The target was a DUF982 domain-containing protein from the Rhizobium/Agrobacterium group.

Target sequence: MYPDLPVFIKPLEVEIDGIDQYRHAETAQDLAAMLLGGKWPKSAGGKFHTALWRSMEAIEWYVDADTARAAFVEAAHEVGMHVLPDDMAEIKKAS

Starting antibody Fv, numbered sequentially along each chain: VH: DVQLQESGPGLVKPSQSLSLTCTVTGYSIKSITGLNWIRQFPGNKLEWMGYIFNEEVTNYNPSLKSRISITRDTSKNQFFLQLNSVTTEDTATYYCAIPVRGGEYWGQGTLVTVSA VL: DIVLTQSPTIMSVSPGEKVTLTCSASSSGISGYIYWYQQKPGSSPKVWIYSTGKLASGVPARFSGSGSGTSYSLTISSMEAEDAASYFCLQTADSPLTFGGGTKLELK

The two are predicted to dock like this:
């Protein structure tokens, strides 16, 4: 059995705690915890399951943290959550 | 060492429900991982049936629609498959499987025959 | 659903020959999410290759995986008797997870 090690991602902040209320993530474990937590909308679709599986693959195989992060961003967008810094250009346009 | 073992009835009558248990040793199913059921038909075609991560997060193959239910009992370190309204087309070898650090563990499989 | 097509269904190969098994996908963008499984009669499938080209623990170095876009392959540089088995590809890029139909590799 391999030891449990954090699988680091390029850090992000996701608007999961309400409008303009961001939560920090820096590991694939953080991403999975948010997806599995009670704050993720029940109306989540196919991007949610892709992100969860990508995060699980990163955690269990110690690979491909960048694609887990990308899939998480798509899952967040599917349910109307902003992600920083990824969405900064879009947020600035709207202001 | 991680080991998975499927158990349940090998013979089920049409229109009844198929119920299987996967018993896991050497790994806590509370960990972040997908708890999967896969079946293999006569002729060797494989079908992913679904997974459960926790009681609120399940993902089922649309081909099984509302017939399938996957649940778990973390106190017994077991997870379960229920397939309702079976027909002879559901005759297959059923496997449980989980991804674990650097690998993927499968049970030995259990043949379930659906016959009148 | 992403459909994985493996052909041929059966392949007979002499010892020492190079083997290439193919897996064609109905959709692109699945690179890094292709698994290959080996299954011998009476046994469960075993992960052989993950992430398109990474060998699972204990897999002989004569095996390799490659591919991009919609085309993926498993290659055996020199066929051994123990390599006779069925091989399945799997994609985990999109739900539902889907397997290819398999190729049975036989020793001639």
């Amino acid at each position: 059995m391999y030891p449990d090690l954090p699988v680091f991602i390029k850090p992000l902040e996701v608007e999961i705690d309400g409008i303009d209320q961001y939560r920090h993530a820096e590991t694939a474990q953080d991403l999975a915890a948010m997806l599995l937590g009670g704050k993720w909308p029940k109306s989540a679709g196919g991007k949610f399951h892709t992100a969860l599986w990508r995060s699980m693959e990163a955690i269990e195989w110690y690979v491909d943290a960048d694609t887990a992060r990308a899939a998480f961003v798509e899952a967040a967008h599917e349910v109307g959550m902003h992600v920083l810094p990824d969405d900064m250009a879009e947020i600035k346009k709207a202001s | 060492d991680v080991q998975l073992q499927e158990s349940g009835p090998g013979l089920v009558k049409p229109s009844q429900s198929l119920s299987l248990t996967c018993t896991v040793t050497g790994y806590s199913i509370k960990s972040i991982t997908g708890l999967n059921w896969i079946r293999q038909f006569p002729g060797n075609k494989l079908e992913w049936m679904g997974y459960i991560f926790n009681e609120e997060v399940t993902n089922y193959n649309p081909s099984l629609k509302s017939r399938i239910s996957i649940t778990r009992d973390t106190s017994k370190n077991q997870f379960f498959l229920q397939l309702n309204s079976v027909t002879t087309e559901d005759t297959a070898t059923y496997y449980c499987a989980i991804p674990v650090r650097g690998g993927e563990y499968w049970g030995q499989g259990t043949l379930v025959t659906v016959s009148a | 659903d992403i459909v994985l097509t493996q052909s041929p269904t059966i392949m007979s190969v002499s010892p020492g020959e190079k083997v290439t098994l193919t897996c064609s996908a109905s959709s692109s963008g699945i690179s890094g999410y292709i698994y290959w499984y080996q299954q011998k009669p009476g046994s469960s499938p075993k992960v052989w290759i993950y992430s398109t080209g990474k060998l699972a623990s204990g897999v002989p170095a004569r095996f390799s995986g490659s591919g991009s876009g919609t085309s993926y392959s498993l290659t055996i540089s020199s066929m051994e008797a123990e390599d006779a088995a069925s091989y399945f590809c799997l994609q985990t890029a999109d739900s539902p997870l889907t397997f290819g139909g398999g190729t049975k590799l036989e020793l001639k």

All structures and binding outcomes here were predicted by a model, and none was measured experimentally.

## Variant 1

Two VH edits, F to D at position 53 and R to P at position 101, had a strongly negative predicted effect. VH F53 had rested against target L36, L52 and M56, while VH R101 had formed a salt bridge with target D4 and hydrogen bonds with I59 and E60. The variant could not be placed reliably. A carboxylate probably suited the hydrophobic patch poorly, and proline offered neither a charge nor a backbone NH. The starting Fv remained the working design.

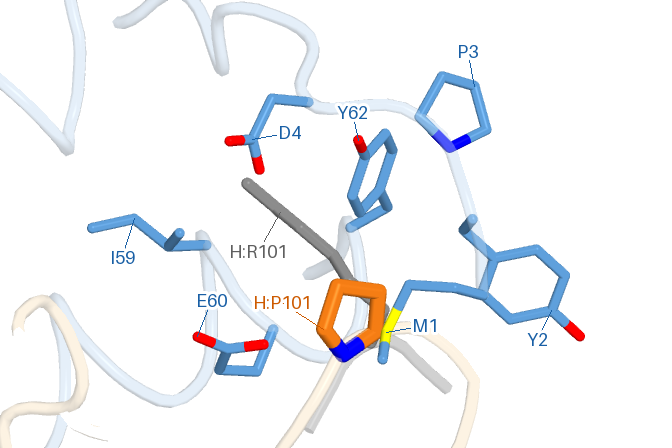
VH R to P at position 101, overlaid on the earlier pose, with the old side chain gray, the new one orange and target residues, including D4, I59 and E60, blue. The close-ups each come from a single predicted structure, whose polar contacts are dashed; the discussion ignores those that don't recur across predictions.

## Variant 2

With T to L at VH position 33 and Y to I at VL position 50, the variant came out ahead in the prediction and became the working design. The threonine had only grazed target M56 and E60, whereas leucine settled against E60. Isoleucine kept the tyrosine's contact with target W61, which also gained packing from VH P99 and a hydrogen bond from the VH G103 backbone. These gains may have outweighed lost contacts with target M56 and Y62.

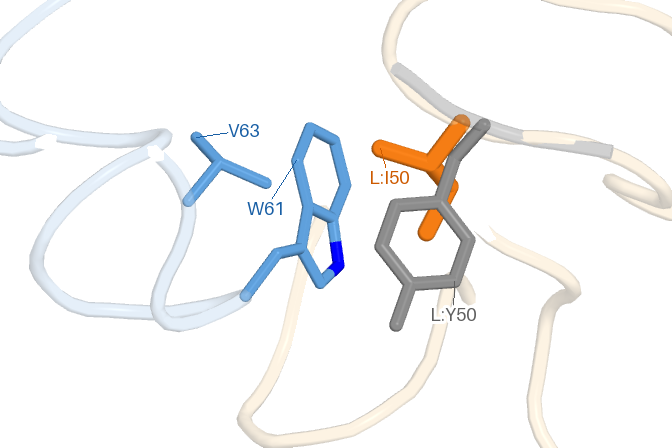
VL Y to I at position 50, beside target W61 and V63.

## Variant 3

In VH, Y to H at position 27 and R to K at position 101 were computed to be favorable, and both were kept. Histidine reached target M1, where tyrosine had merely brushed E60. The arginine had by now been touching target P3 and bonding to E60. Lysine instead made a salt bridge with D4, bonded to the I59 backbone and lay against E60 and Y62. Neither edit was tested alone.

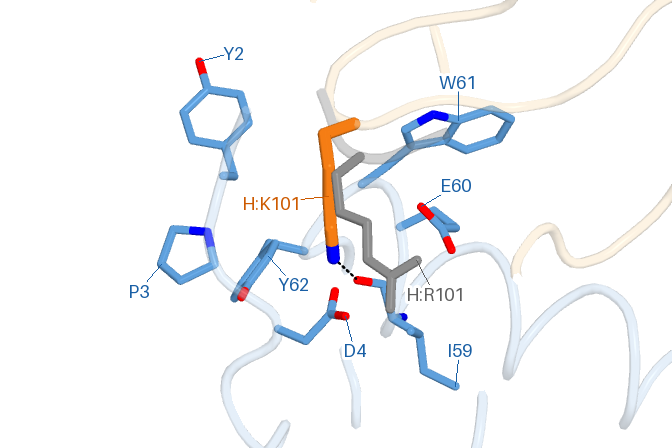
VH R to K at position 101, with target D4, I59, E60 and Y62.

## Variant 4

Pairing P to W at VH position 99 with L to F at VL position 97 put the variant far behind in the prediction, and both were dropped. Proline had contacted target M56 and W61, but tryptophan met W53 and E57. Phenylalanine kept the leucine's contact with target W53. The backbone hydrogen bonds from VH V100 and G103 to target W61 disappeared, suggesting that the added bulk disturbed CDR-H3.

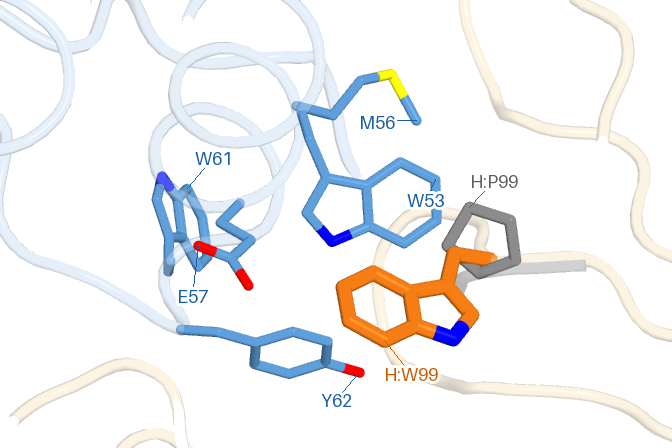
VH P to W at position 99, among target W53, M56, E57 and W61.

## Variant 5

For N to R at VH position 54 and S to V at VL position 95, the predicted effect was positive. Arginine turned a glancing contact with target L36 into packing, joined by VH E55. Valine reached target H49, where serine had had no steady partner, and VL Y33 and T92 gained hydrogen bonds to target R54 and H49, respectively. Engaging underused positions plausibly helped, and both edits entered the working design.

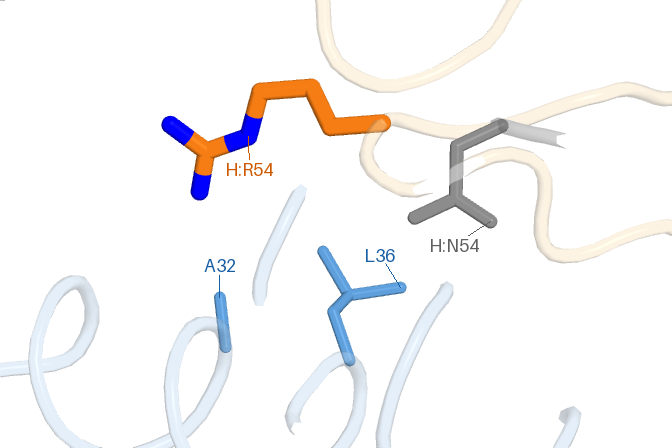
VH N to R at position 54, near target A32 and L36.

## Variant 6

This variant combined P to D at position 99 and G to D at position 103 in VH with Y to L at position 33 and V to I at position 95 in VL. It was computed to be highly unfavorable and was discarded. The two VH residues had engaged target M56, E60 and W61, while VL Y33 had bonded to target R54 and VL V95 had touched H49. No dependable pose emerged, so repulsion between the aspartates and target E60 was only a possible cause.

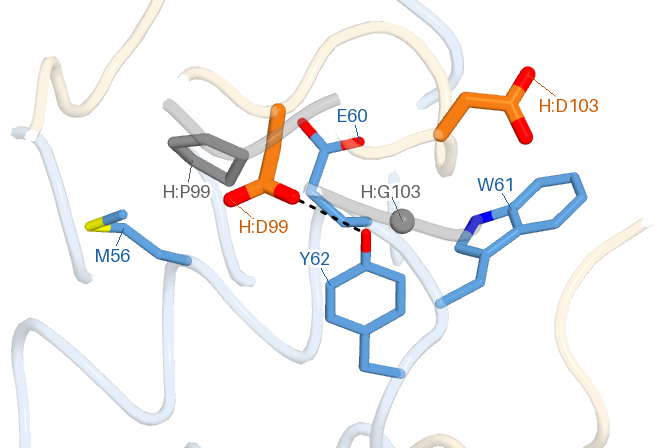
VH P to D at position 99 and G to D at position 103, with target M56, E60 and W61.

## Variant 7

The edits were V to P at position 57 and G to P at position 102 in VH, plus Y to F at position 35 and I to T at position 50 in VL. Their predicted effect was sharply negative, and none was kept. VH V57 had covered target L36 and F48, and VH G102 and VL I50 had lain by target W61. VL Y35 had hydrogen-bonded to target W53 and E57, which phenylalanine, lacking the hydroxyl, could not do. The prolines may also have strained the backbone, but the pose was too uncertain to tell.

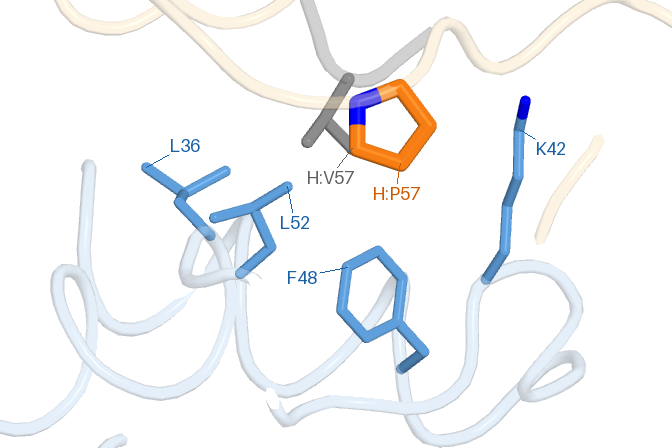
VH V to P at position 57, overlaid on the earlier pose near target L36 and F48.

## Variant 8

In VH, F to Y at position 53, G to L at position 102 and G to A at position 103 accompanied Y to A at VL position 35. The variant fell far behind in the prediction and was set aside. VH Y53 added contact with target L36, and VH L102 reached target W61 and Y62. However, neither alanine held a steady contact, so their predecessors' hydrogen bonds to target W53, E57 and W61 were lost. The extra packing apparently could not compensate.

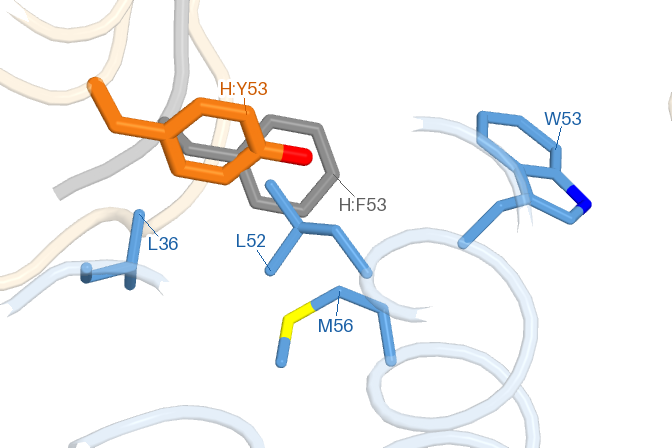
VH F to Y at position 53, with target L36, L52 and M56.

## Variant 9

L to Q at position 33 and Y to V at position 51, both in VH, were computed to be very unfavorable, leaving the working design unchanged. Glutamine traded leucine's hydrophobic contacts with target M56 and I59 for a hydrogen bond and packing at E60. Valine still touched target W53 but lost the tyrosine's bond and ring contact with H49. Either loss could have been responsible.

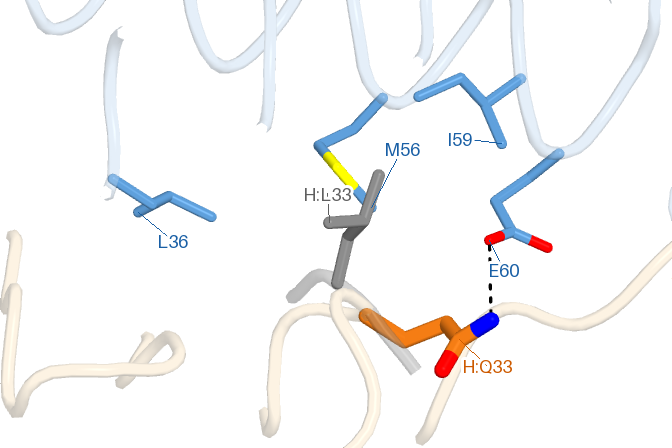
VH L to Q at position 33, beside target M56, I59 and E60.

## Variant 10

The predicted effect of Y to H at VH position 51 with V to W at VH position 100 was strongly negative, and neither was retained. Like valine, histidine reached target W53 but not H49, suggesting that tyrosine's length and hydroxyl mattered. Tryptophan only skimmed target E60 and W61, and the backbone bond that VH V100 had made to W61 was gone.

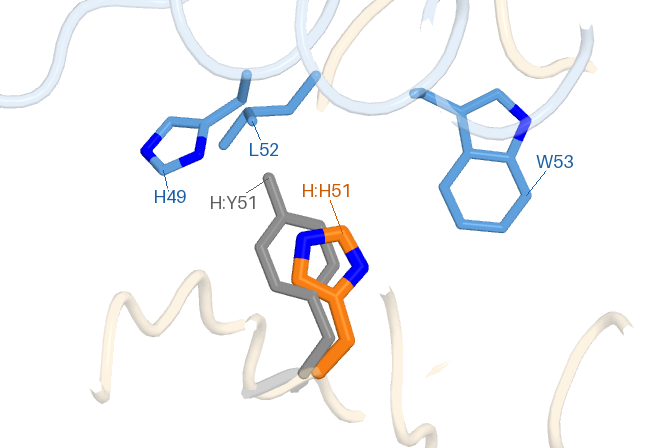
VH Y to H at position 51, with target H49, L52 and W53.

## Variant 11

G to L at position 34, F to W at position 53 and K to R at position 101 in VH were joined by A to Y at VL position 93. The variant came out ahead in the prediction and became the working design. Leucine met target W53 and M56, where glycine had made no steady contact. The tryptophan spanned target L36, L52 and M56, while phenylalanine had reached only L52, so fuller hydrophobic coverage was a likely benefit.

The lysine had by then been resting on target Y2, whereas arginine bonded to I59 and E60. VL Y93 replaced a backbone bond to target T50 with packing. In this model, the VH V100 and G103 backbones bonded to target Y62 rather than W61.

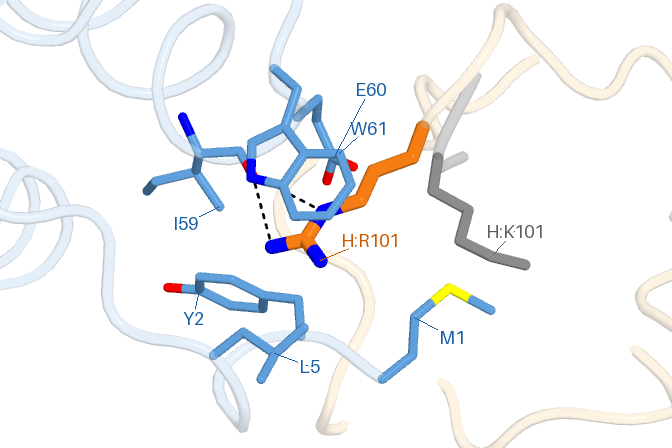
VH K to R at position 101, with target Y2, I59, E60 and W61.

## Variant 12

In VL, K to F at position 54 and T to E at position 92 were computed to be highly unfavorable and were rejected. Lysine had leaned on target Y62, and threonine had bonded to target H49 and W53. Glutamate may have been repelled by nearby target E57, though no trustworthy pose was available to support this.

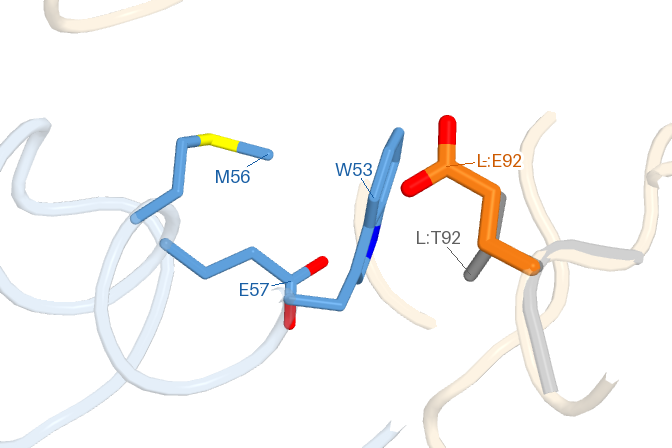
VL T to E at position 92, overlaid on the earlier pose by target W53, M56 and E57.

## Variant 13

L to A at VH position 34 and Y to L at VL position 33 left the variant far behind in the prediction, so the working design stood. Alanine kept contact with target W53 but fell short of M56. The VL leucine still touched target R54 but lost tyrosine's hydrogen bond to it and its contact with T50. Both replacements seemed too short, despite some new contacts elsewhere.

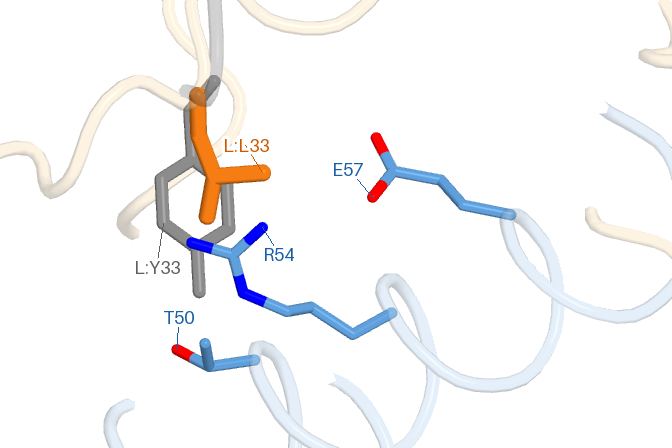
VL Y to L at position 33, near target T50, R54 and E57.

## Variant 14

R to L at VH position 101 and Y to Q at VL position 33 had a negative predicted effect and were not carried forward. Leucine preserved the contacts with target E60 and W61, but its side chain could not bond to the I59 backbone. Glutamine, like leucine at that VL position, lost the target T50 contact and the R54 hydrogen bond, again suggesting a preference for tyrosine.

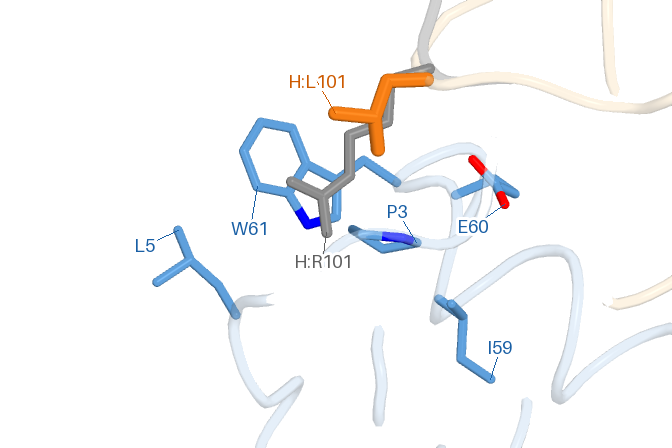
VH R to L at position 101, beside target I59, E60 and W61.

## Variant 15

Together, G to M at VH position 103 and T to Y at VL position 92 were computed to be strongly unfavorable, and both were dropped. Methionine retained the backbone bond to target Y62. Tyrosine exchanged threonine's hydrogen bond to target W53 for bonds to R54 and E57, while VL Y33 lost its own bond to R54. These contacts did not explain so large a decline.

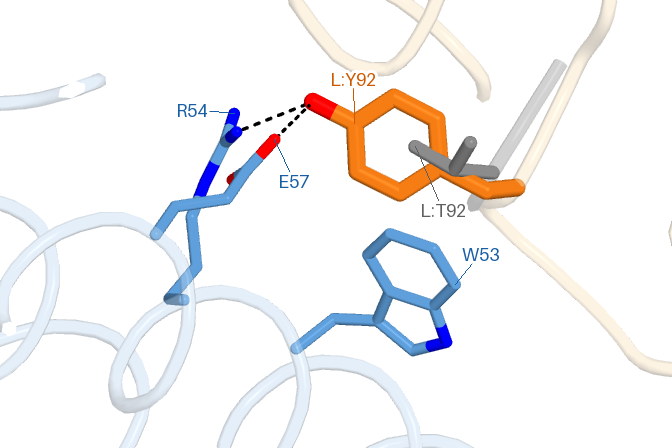
VL T to Y at position 92, with target W53, R54 and E57.

## The resulting design

Variant 11 was the best overall, far ahead of the start in the prediction. It carried the new residues H27, L33, L34, W53 and R54 in VH, and I50, Y93 and V95 in VL.

Final sequence: VH: DVQLQESGPGLVKPSQSLSLTCTVTGHSIKSILLLNWIRQFPGNKLEWMGYIWREEVTNYNPSLKSRISITRDTSKNQFFLQLNSVTTEDTATYYCAIPVRGGEYWGQGTLVTVSA VL: DIVLTQSPTIMSVSPGEKVTLTCSASSSGISGYIYWYQQKPGSSPKVWIISTGKLASGVPARFSGSGSGTSYSLTISSMEAEDAASYFCLQTYDVPLTFGGGTKLELK

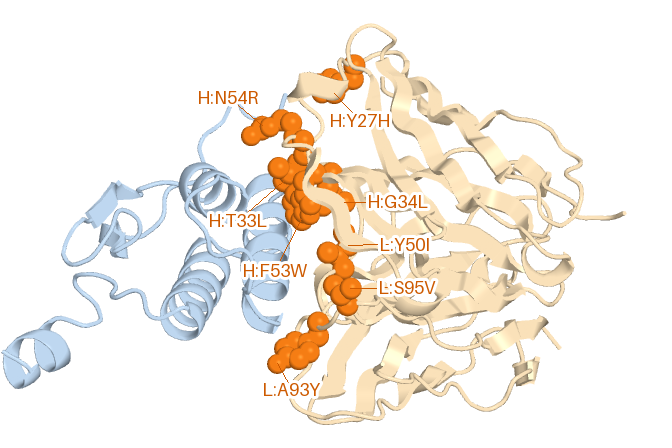
The final complex, with the target pale blue, the binder pale orange and side chains that differ from the start as orange spheres.

Because edits always came in groups, preferences at single positions remained inferences. The predictions favored substantial hydrophobic side chains at VH positions 33, 34 and 53, covering target L36, L52, W53 and M56. They also favored tyrosines that could both pack and hydrogen-bond: VH Y51 at target H49, VL Y33 at target R54, and VL Y35 at target W53 and E57. A small polar residue suited VL position 92, with VL Y93 and V95 covering target T50 and H49.

In CDR-H3, the predictions favored a long, positively charged residue at position 101, with P99, V100 and both glycines retained beside target E60 to Y62. They went against variants that added bulk or prolines to this loop, placed acids at VH positions 53, 99 and 103 or VL position 92, or replaced any of the three hydrogen-bonding tyrosines.